A minibinder against Arabidopsis gamma-glutamyl peptidase 2

A phenylalanine, on a loop near the end of the target chain, offered its aromatic ring to the binder from among positively charged neighbours. The target was gamma-glutamyl peptidase 2 from Arabidopsis thaliana, and the binder was a helical minibinder of 94 residues. Every structure and every effect on binding here was predicted by computation, not measured.

Target sequence: MVKQIRRYALFQATPDSEFVKEMYGGYFNVFVSAFGDEGEQWDLFRVIDGEFPRDEDLEKYEGFVISGSLHDAFTEEDWIIELCSVCKKLDVMKKKILGICFGHQIICRVRGGKVGRARKGPDIGLGNITIVQDVIKPGDYFDQIESLSIIQCHRDEVLEPPESARVIGFSDKCDVEIFSVEDHLLCFQGHPEYNKEILLEIIDRVHKIKFVEEEILEKAKDSIKKFEPDTQRLHMLCKNFLKGRRTH

Starting binder: MNREELIARAEELLDEAGERQAALFKSEKHKESMRQTFRDMAAIIRATESADMLDLKEDVKDSMGGFEYVFMLDDKAVDMMEEIFNIQDELAAL

Predicted starting complex, target first:
């Protein structure tokens, strides 16, 4: 029985791109469209700008989402140190945290794991995650899921997961694609919130400045033409986690 | 263009890109950090010999971590960075 509006927070770790502002009104709207349900309140904290909830307000939230970023999760920038501090408080409080890309790496760091440059180079395009069946229990969010197609856009990765982590999925390019800790931390290296249009626009910008090898970008475009991400399943997985809805 | 003209153009582009990148942030501390990063890059380009310019170009792509969000957020800044990399290619050929 619910008598209060359920509240969720986005910790946005990147400024909005011009494209995302024009097409979607910002990444906040992309996240709320992906993971929000009707009747909820979602609050935006631009953690990259030093905007964090006050400590006394943390208890008001049912769950938190940490976005991707192009910043390296292993550095000592002031806002990253503050983000780690807040995430540690939320972890102690057993608040639900969904970590995406950079957020996946931050939660790994908070729990004592190791983050660094991806051993197999940048991963941009559609990737296939193999779900580790041995760690999945009946009624788990990942129950009866053998694989997931997901949008990838990263150059860093979890090199060593936390000892307390359950590694749920891997790919041919990344050993720790999905991990969870207890019932309240769930983390994806990929982007369940992205669509193909967002990824294509990023690819075009990265291509212009020659940040990534041409061959990698051509393979990324090819994957987008050939395959579809499991967007609807990924959104439902993330929603079910954030809202505490298990499949029975 | 001669060497001095190429360097001066790269400095102008880096100053403009730095201002555009700074505008993405609210904090004056972050804004100034962004400006200084781009000013430092301009100073390094001016100090770098043609024989070392391609190594610097590669270092710019991979160094510091802080330049990555230029690549993602402002189309004008992306165009400026593309031109800066082309200038480094021209400087290396001198």
């Amino acid at each position: 029985m619910v008598k209060q509006i359920r509240r969720y927070a986005l910790f946005q770790a990147t400024p909005d791109s011009e494209f995302v502002k024009e097409m979607y009104g910002g990444y906040f709207n992309v996240f709320v469209s992906a993971f929000g349900d009707e009747g909820e309140q979602w609050d935006l904290f631009r953690v990259i700008d030093g905007e964090f909830p006050r400590d006394e307000d943390l208890e008001k939230y049912e769950g938190f989402v940490i976005s991707g970023s192009l910043h390296d999760a292993f550095t000592e920038e002031d806002w990253i140190i503050e983000l780690c501090s807040v995430c540690k408080k939320l972890d102690v409080m057993k608040k639900k945290i969904l970590g995406i890309c950079f957020g996946h790496q931050i939660i790994c760091r908070v729990r004592g794991g190791k983050v660094g440059r991806a051993r197999k180079g940048p991963d941009i395009g559609l990737g296939n995650i193999t779900i580790v069946q041995d760690v999945i229990k009946p009624g788990d969010y990942f129950d009866q899921i053998e694989s997931l197609s997901i949008i990838q856009c990263h150059r860093d990765e979890v090199l060593e997961p936390p000892e307390s982590a359950r590694v749920i999925g891997f790919s041919d390019k990344c050993d720790v694609e999905i991990f969870s800790v207890e019932d309240h931390l769930l983390c994806f290296q990929g982007h369940p919130e992205y669509n193909k249009e967002i990824l294509l626009e990023i690819i075009d910008r990265v291509h212009k400045i020659k940040f990534v090898e041409e061959e990698i970008l051509e393979k990324a475009k090819d994957s987008i033409k050939k395959f579809e991400p499991d967007t609807q399943r990924l959104h439902m997985l993330c929603k079910n986690f954030l809202k505490g809805r298990r499949t029975h | 263009m001669n060497r001095e003209e190429l360097i001066a153009r790269a400095e102008e582009l880096l100053d403009e890109a730095g201002e555009r990148q700074a505008a993405l942030f609210k904090s004056e501390k972050h804004k100034e950090s962004m400006r200084q990063t781009f000013r430092d890059m301009a100073a390094i380009i001016r100090a770098t010999e043609s024989a070392d310019m391609l190594d610097l170009k590669e270092d710019v792509k991979d160094s510091m971590g802080g330049f990555e969000y230029v690549f993602m957020l402002d189309d004008k800044a992306v165009d400026m960075m593309e031109e800066i990399f082309n200038i480094q290619d021209e400087l290396a050929a001198l």

That phenylalanine was the target's F211, and the binder's E68 and F71 lay against it. The binder's fifth helix ran along the target's R205, K208 and I209, while binder residues 24 to 30 met a patch around the target's P15 and I48. Each candidate carried a substitution in the parent sequence, meaning the best design up to that point.

1. Candidate L73Q had lower predicted affinity than the parent sequence. In the loop after the binder's fourth helix, L73 had rested on the target's P15 and S17, and its backbone had hydrogen-bonded to that of E18. With glutamine, the binder could not be placed reliably, so its contacts were unknown. A polar amide was plausibly a poor partner for the proline ring. Leucine stayed.

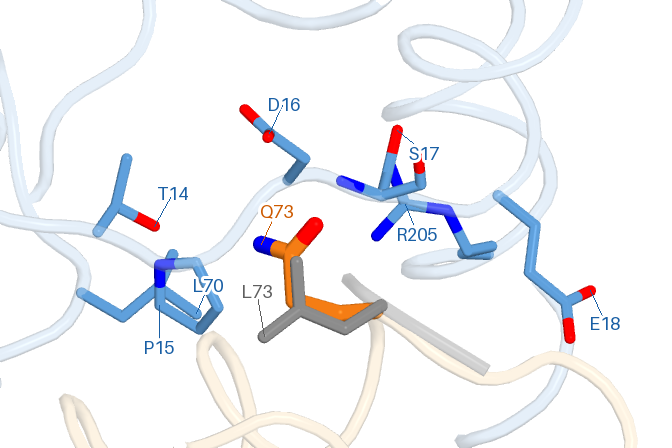
L73Q is shown with the old side chain in gray, the new one in orange and target residues in blue, including P15, S17 and E18. These views use one predicted model apiece and draw its polar contacts as dashes; the description keeps to bonds found in a majority of the models.

2. In the F25Q candidate, predicted recognition of the target was poorer than in the parent sequence. F25, in the loop after the binder's first helix, had lain against the target's P15 and I48, both nonpolar. Glutamine again left the binding arrangement uncertain. The likely lesson was that this patch needed a hydrophobic partner, and phenylalanine was kept.

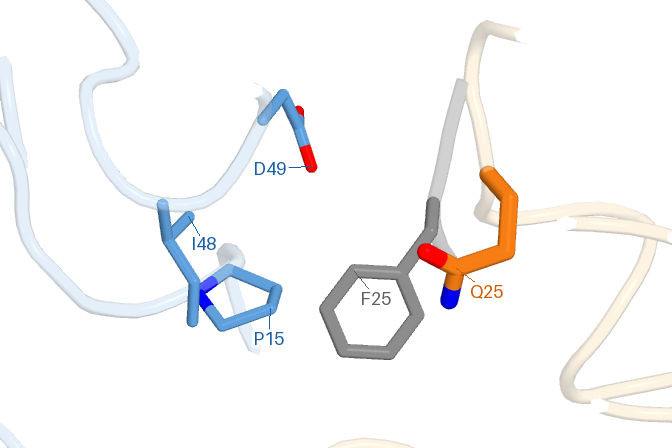
F25Q is shown with the target's P15, I48 and D49.

3. With D62E, modelled binding came out about equal to that of the parent sequence. The aspartate, in the binder's third helix, only grazed the target's R155, and glutamate did the same. The longer side chain kept the negative charge but found no firmer contact, and D62 remained.

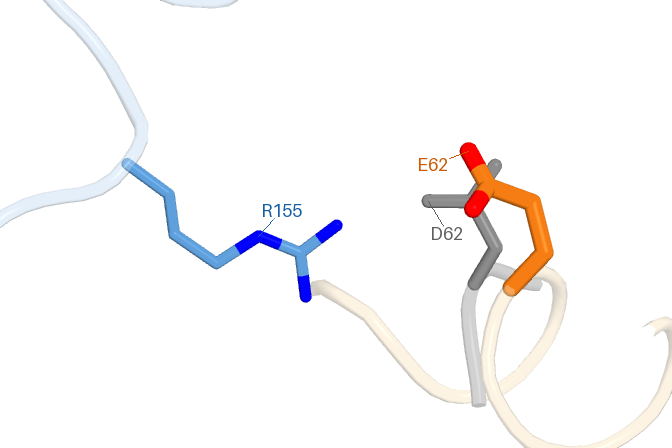
D62E is shown beside the target's R155.

4. The next substitution was E68R, and the computed outcome for binding was essentially no change. In the binder's fourth helix, E68 had touched the target's F211 and formed a salt bridge with R155, but it also sat near the like-charged D72. Arginine kept only the contact with F211. Losing an attraction and relieving a repulsion may have cancelled out. The parent sequence stood.

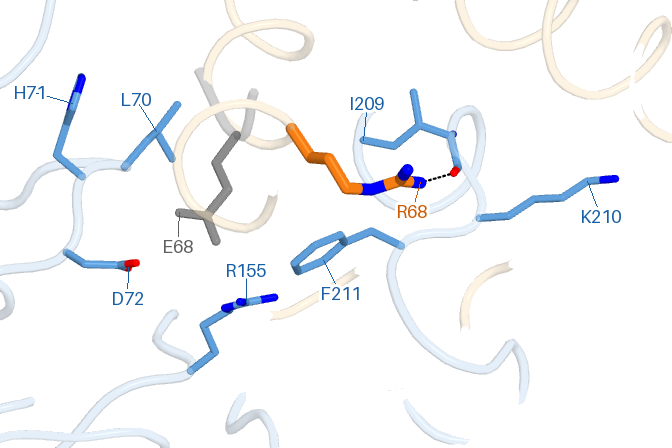
E68R is shown among target residues including D72, R155 and F211.

5. Following E68F, predicted binding was practically unaltered. Phenylalanine also gave up the salt bridge to the target's R155 and escaped the repulsion from D72, while its ring settled against I209 and F211. In this background, then, acidic, basic and aromatic side chains served about equally, and glutamate was retained.

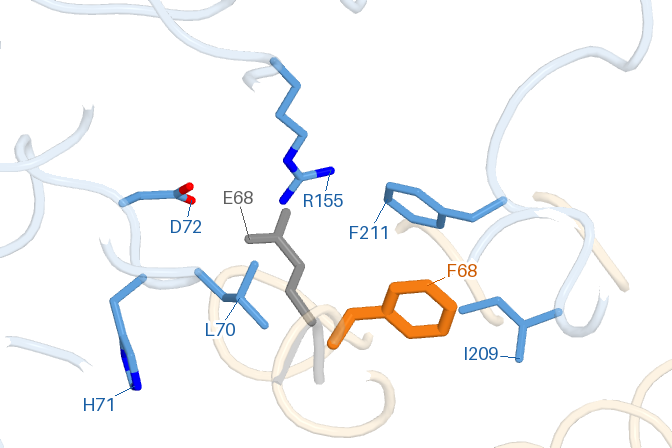
E68F is shown with target residues including R155, I209 and F211.

6. The K29R candidate was expected to bind much as the parent sequence did. Lysine, in the binder's second helix, had formed a salt bridge with the target's D78, and arginine preserved it. Elsewhere, the binder's V70, M72 and D74 picked up contacts with the target's I209, P15 and E18, respectively, without evident benefit. Lysine stayed.

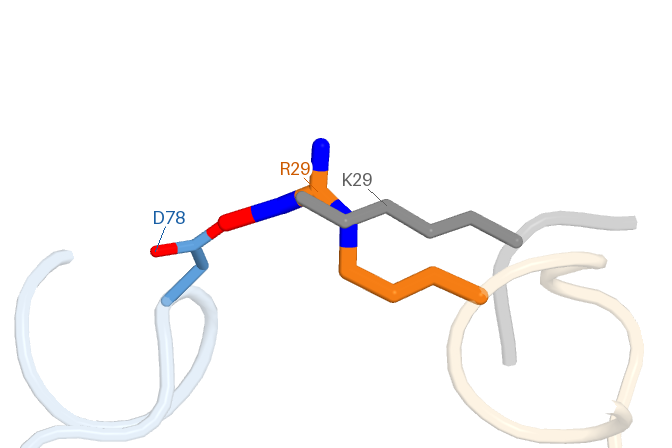
K29R is shown with the target's D78.

7. Candidate N86D had a predicted affinity similar to that of the parent sequence. The asparagine, in the binder's fifth helix, had just brushed the target's K210. A negative charge might have attracted that lysine, but the aspartate made no lasting contact with the target and was not carried forward.

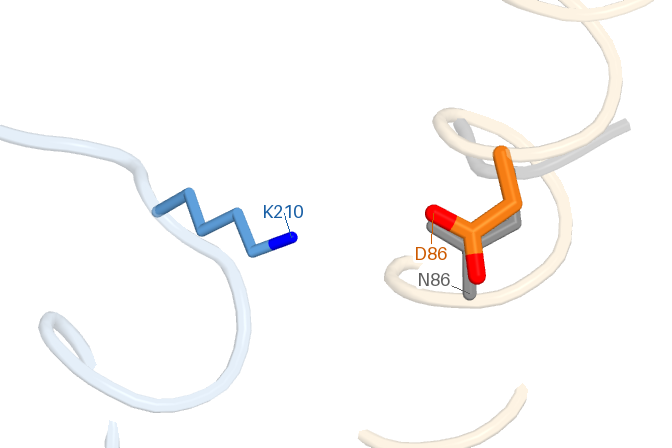
N86D is shown with the target's K210.

8. In the V78L candidate, predicted recognition improved over the parent sequence. Valine, in the binder's fifth helix, had leaned on the target's R205 and K208, and the longer leucine reached I209 as well. The binder also shifted on the target. Its F25 met the target's L70, its F67 met P122, and its G65 backbone hydrogen-bonded to R155. Meanwhile, the binder's E68 lost its salt bridge to R155, and its D74 moved away from the target's like-charged E18. Fuller nonpolar packing probably helped, though its effect could not be separated from that of the shift. V78L entered the parent sequence.

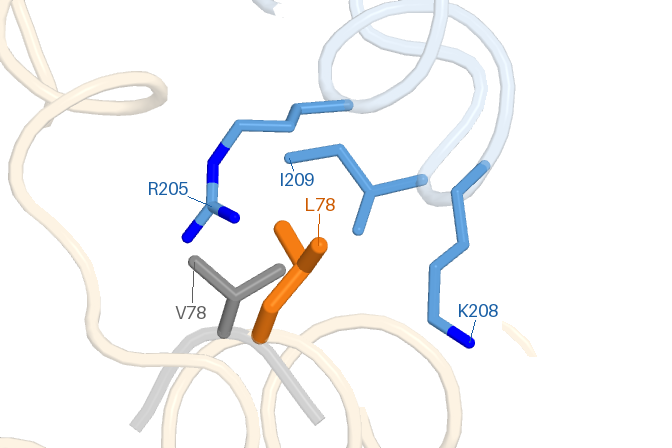
V78L is shown with the target's R205, K208 and I209.

9. With L24Y, computed binding came out about level with the new parent sequence. Leucine, in the binder's first helix, had sat against the target's P15, whereas tyrosine only skimmed P15 through E18 and R46. The binder shifted, and its L73 recovered its original contacts with the target's P15, S17 and E18. In exchange, the binder's F25, K61 and D62 lost interactions with the target's L70, K210 and R155, respectively. The trade appeared even, and leucine was kept.

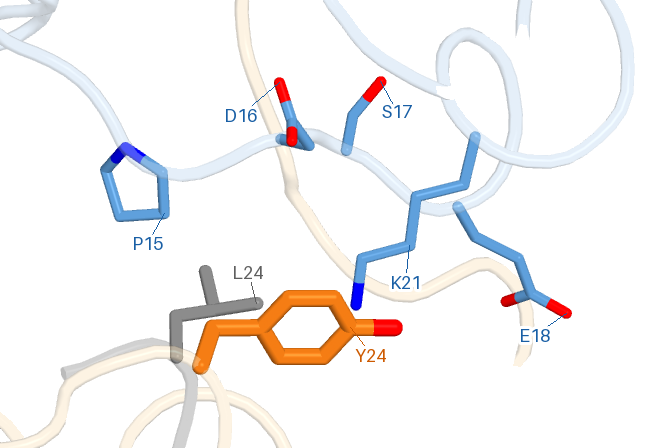
L24Y is shown with the target's P15, D16, S17, E18 and K21.

10. The substitution H30S was made next, and the predicted outcome for binding was an improvement. Histidine, in the binder's second helix, had pressed against the target's I48 and W79 while hydrogen-bonding to the I48 backbone. Serine kept the hydrogen bond without the bulk. Nearby, the backbones of the binder's L24 and S27 gained hydrogen bonds to the target's R46 and D49, respectively, and the binder's K26 came to rest on R46. The smaller side chain may have let this whole stretch settle closer. H30S joined V78L in the parent sequence.

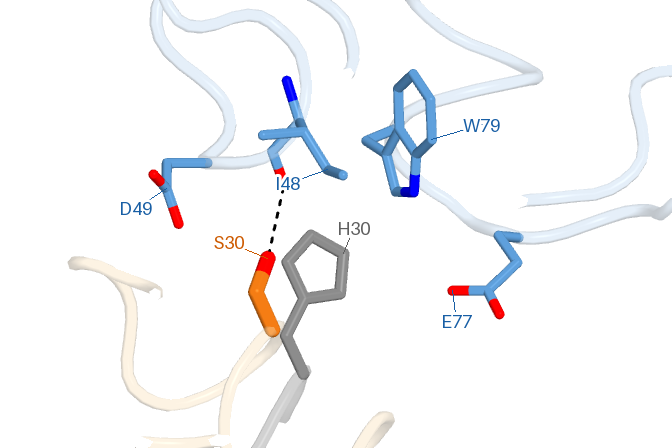
H30S is shown with the target's I48, D49, E77 and W79.

11. Following L56A, modelled binding was enhanced. Neither leucine nor alanine at this position in the binder's third helix held any persistent contact with the target. Elsewhere, the binder's K61 lost a hydrogen bond to the backbone of the target's F211. The contacts did not explain the gain, although an indirect effect on the binder's own helices was possible. L56A was carried forward.

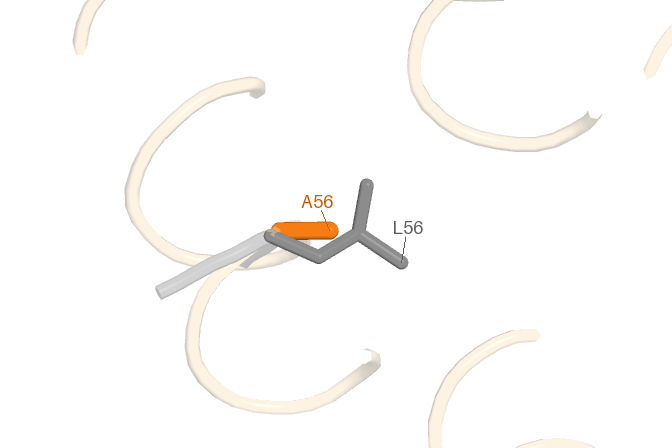
L56A is shown with no target residue near enough to be drawn.

12. The K26Y candidate was expected to bind about as avidly as the parent sequence. This loop lysine of the binder had formed a salt bridge with the target's E51 while lying close to the positive R46. Tyrosine shed both the attraction and the repulsion, but kept the packing against R46 and D49 and the backbone hydrogen bond to D49. The binder's L24 lost its hydrogen bond to R46. These changes seemed to balance, and lysine remained.

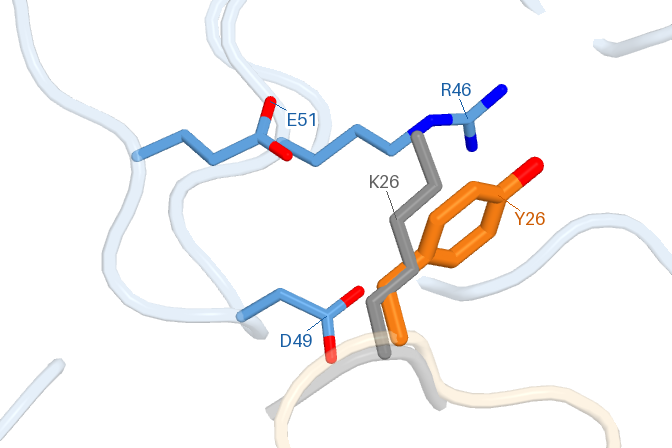
K26Y is shown with the target's R46, D49 and E51.

13. Candidate L73F was similar to the parent sequence in predicted affinity. By now, the binder's L73 engaged the target through a hydrogen bond from its backbone to R205, which phenylalanine could supply too. The binder's K26 lost its salt bridge to the target's E51 at no apparent cost. Leucine stayed. Unlike the earlier glutamine, phenylalanine kept the position hydrophobic, though the two were tried in different backgrounds.

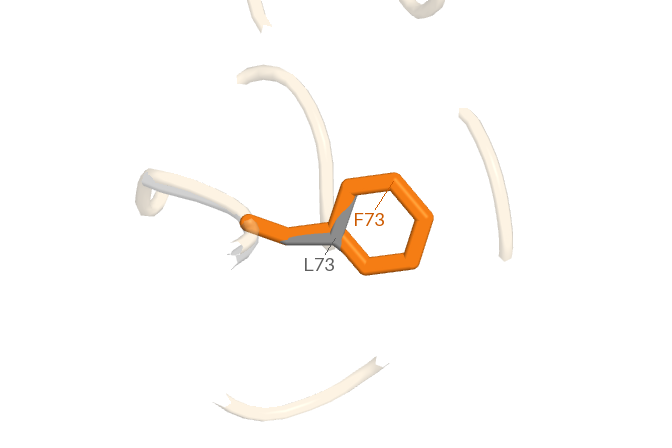
L73F is shown without target residues, none being close enough to draw.

14. In the M64W candidate, predicted recognition was far poorer than in the parent sequence. Methionine, in the binder's third helix, had lain against the target's F211, and tryptophan touched both F211 and I209. The binder's K61 and V70 gained hydrogen bonds to the target's F211 and R205, respectively, while its M72 lost contact with P15. These changes did not readily account for so large a drop. Perhaps the rigid indole fitted badly where a flexible chain had been comfortable. Methionine was retained.

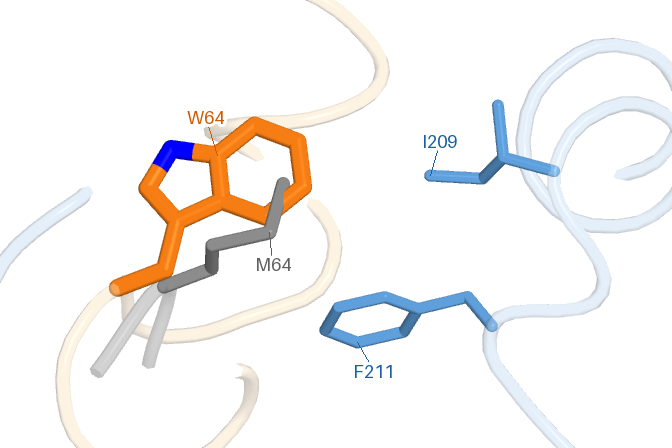
M64W is shown with the target's I209 and F211.

15. With E68R, now in the updated parent sequence, predicted binding came out weaker. The binder's E68 had by this point moved against the target's S69 and L70. Arginine kept those contacts, touched the target's G68 and hydrogen-bonded to Y194, so lost contacts were not the explanation. Fitting a long, positive side chain into this new setting may have cost more than it returned. A substitution that had once been neutral was now unfavorable, and glutamate stayed.

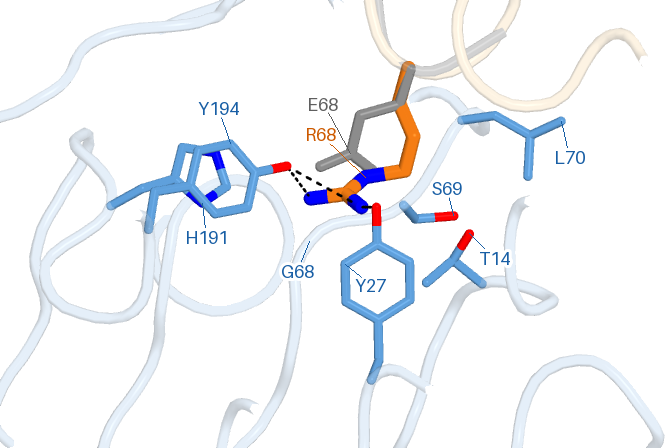
E68R is shown among target residues including G68, S69, L70 and Y194.

The best design overall combined V78L, H30S and L56A, and its predicted binding was far better than that of the starting binder, with a confidently modelled interface.

Final binder: MNREELIARAEELLDEAGERQAALFKSEKSKESMRQTFRDMAAIIRATESADMLDAKEDVKDSMGGFEYVFMLDDKALDMMEEIFNIQDELAAL

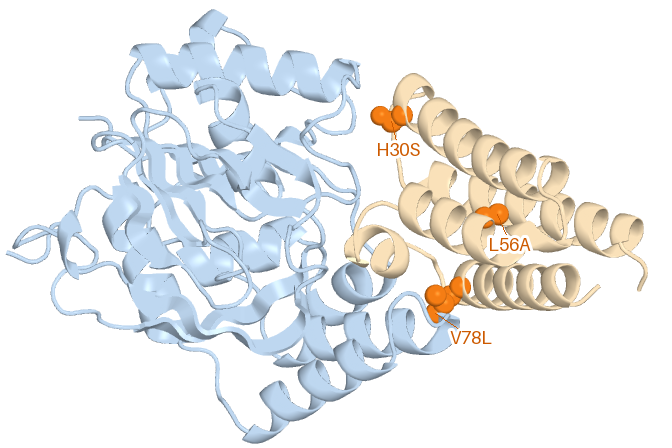
The final complex is shown with the target in pale blue, the binder in pale orange and the side chains from H30S, L56A and V78L as orange spheres.

So what did this target want from a binder? The predictions favored a broad hydrophobic centre. The binder's M64, F67 and V70 gathered around the target's F211, its F71 lay against F19, V20, I198 and I202, and its F25 and M72 covered P15 and L70. Of these binder positions, only 25 and 64 were varied, and they favored phenylalanine over glutamine and methionine over tryptophan. Leucine suited binder position 78, a hydrophobic residue suited 73, a small hydrogen-bonding serine suited 30, and alanine did better than leucine at 56, for unclear reasons.

Around that centre, the binder's K29 paired with the target's D78, and its acidic D62, D75, D79 and E82 met the target's basic R117, R155, R205 and K208. Swaps that kept the charge, at binder positions 29 and 62, made little difference. The predictions argued against glutamine at 25 or 73, against arginine at 68 once that position faced the target's S69 and L70, and most strongly against tryptophan at 64.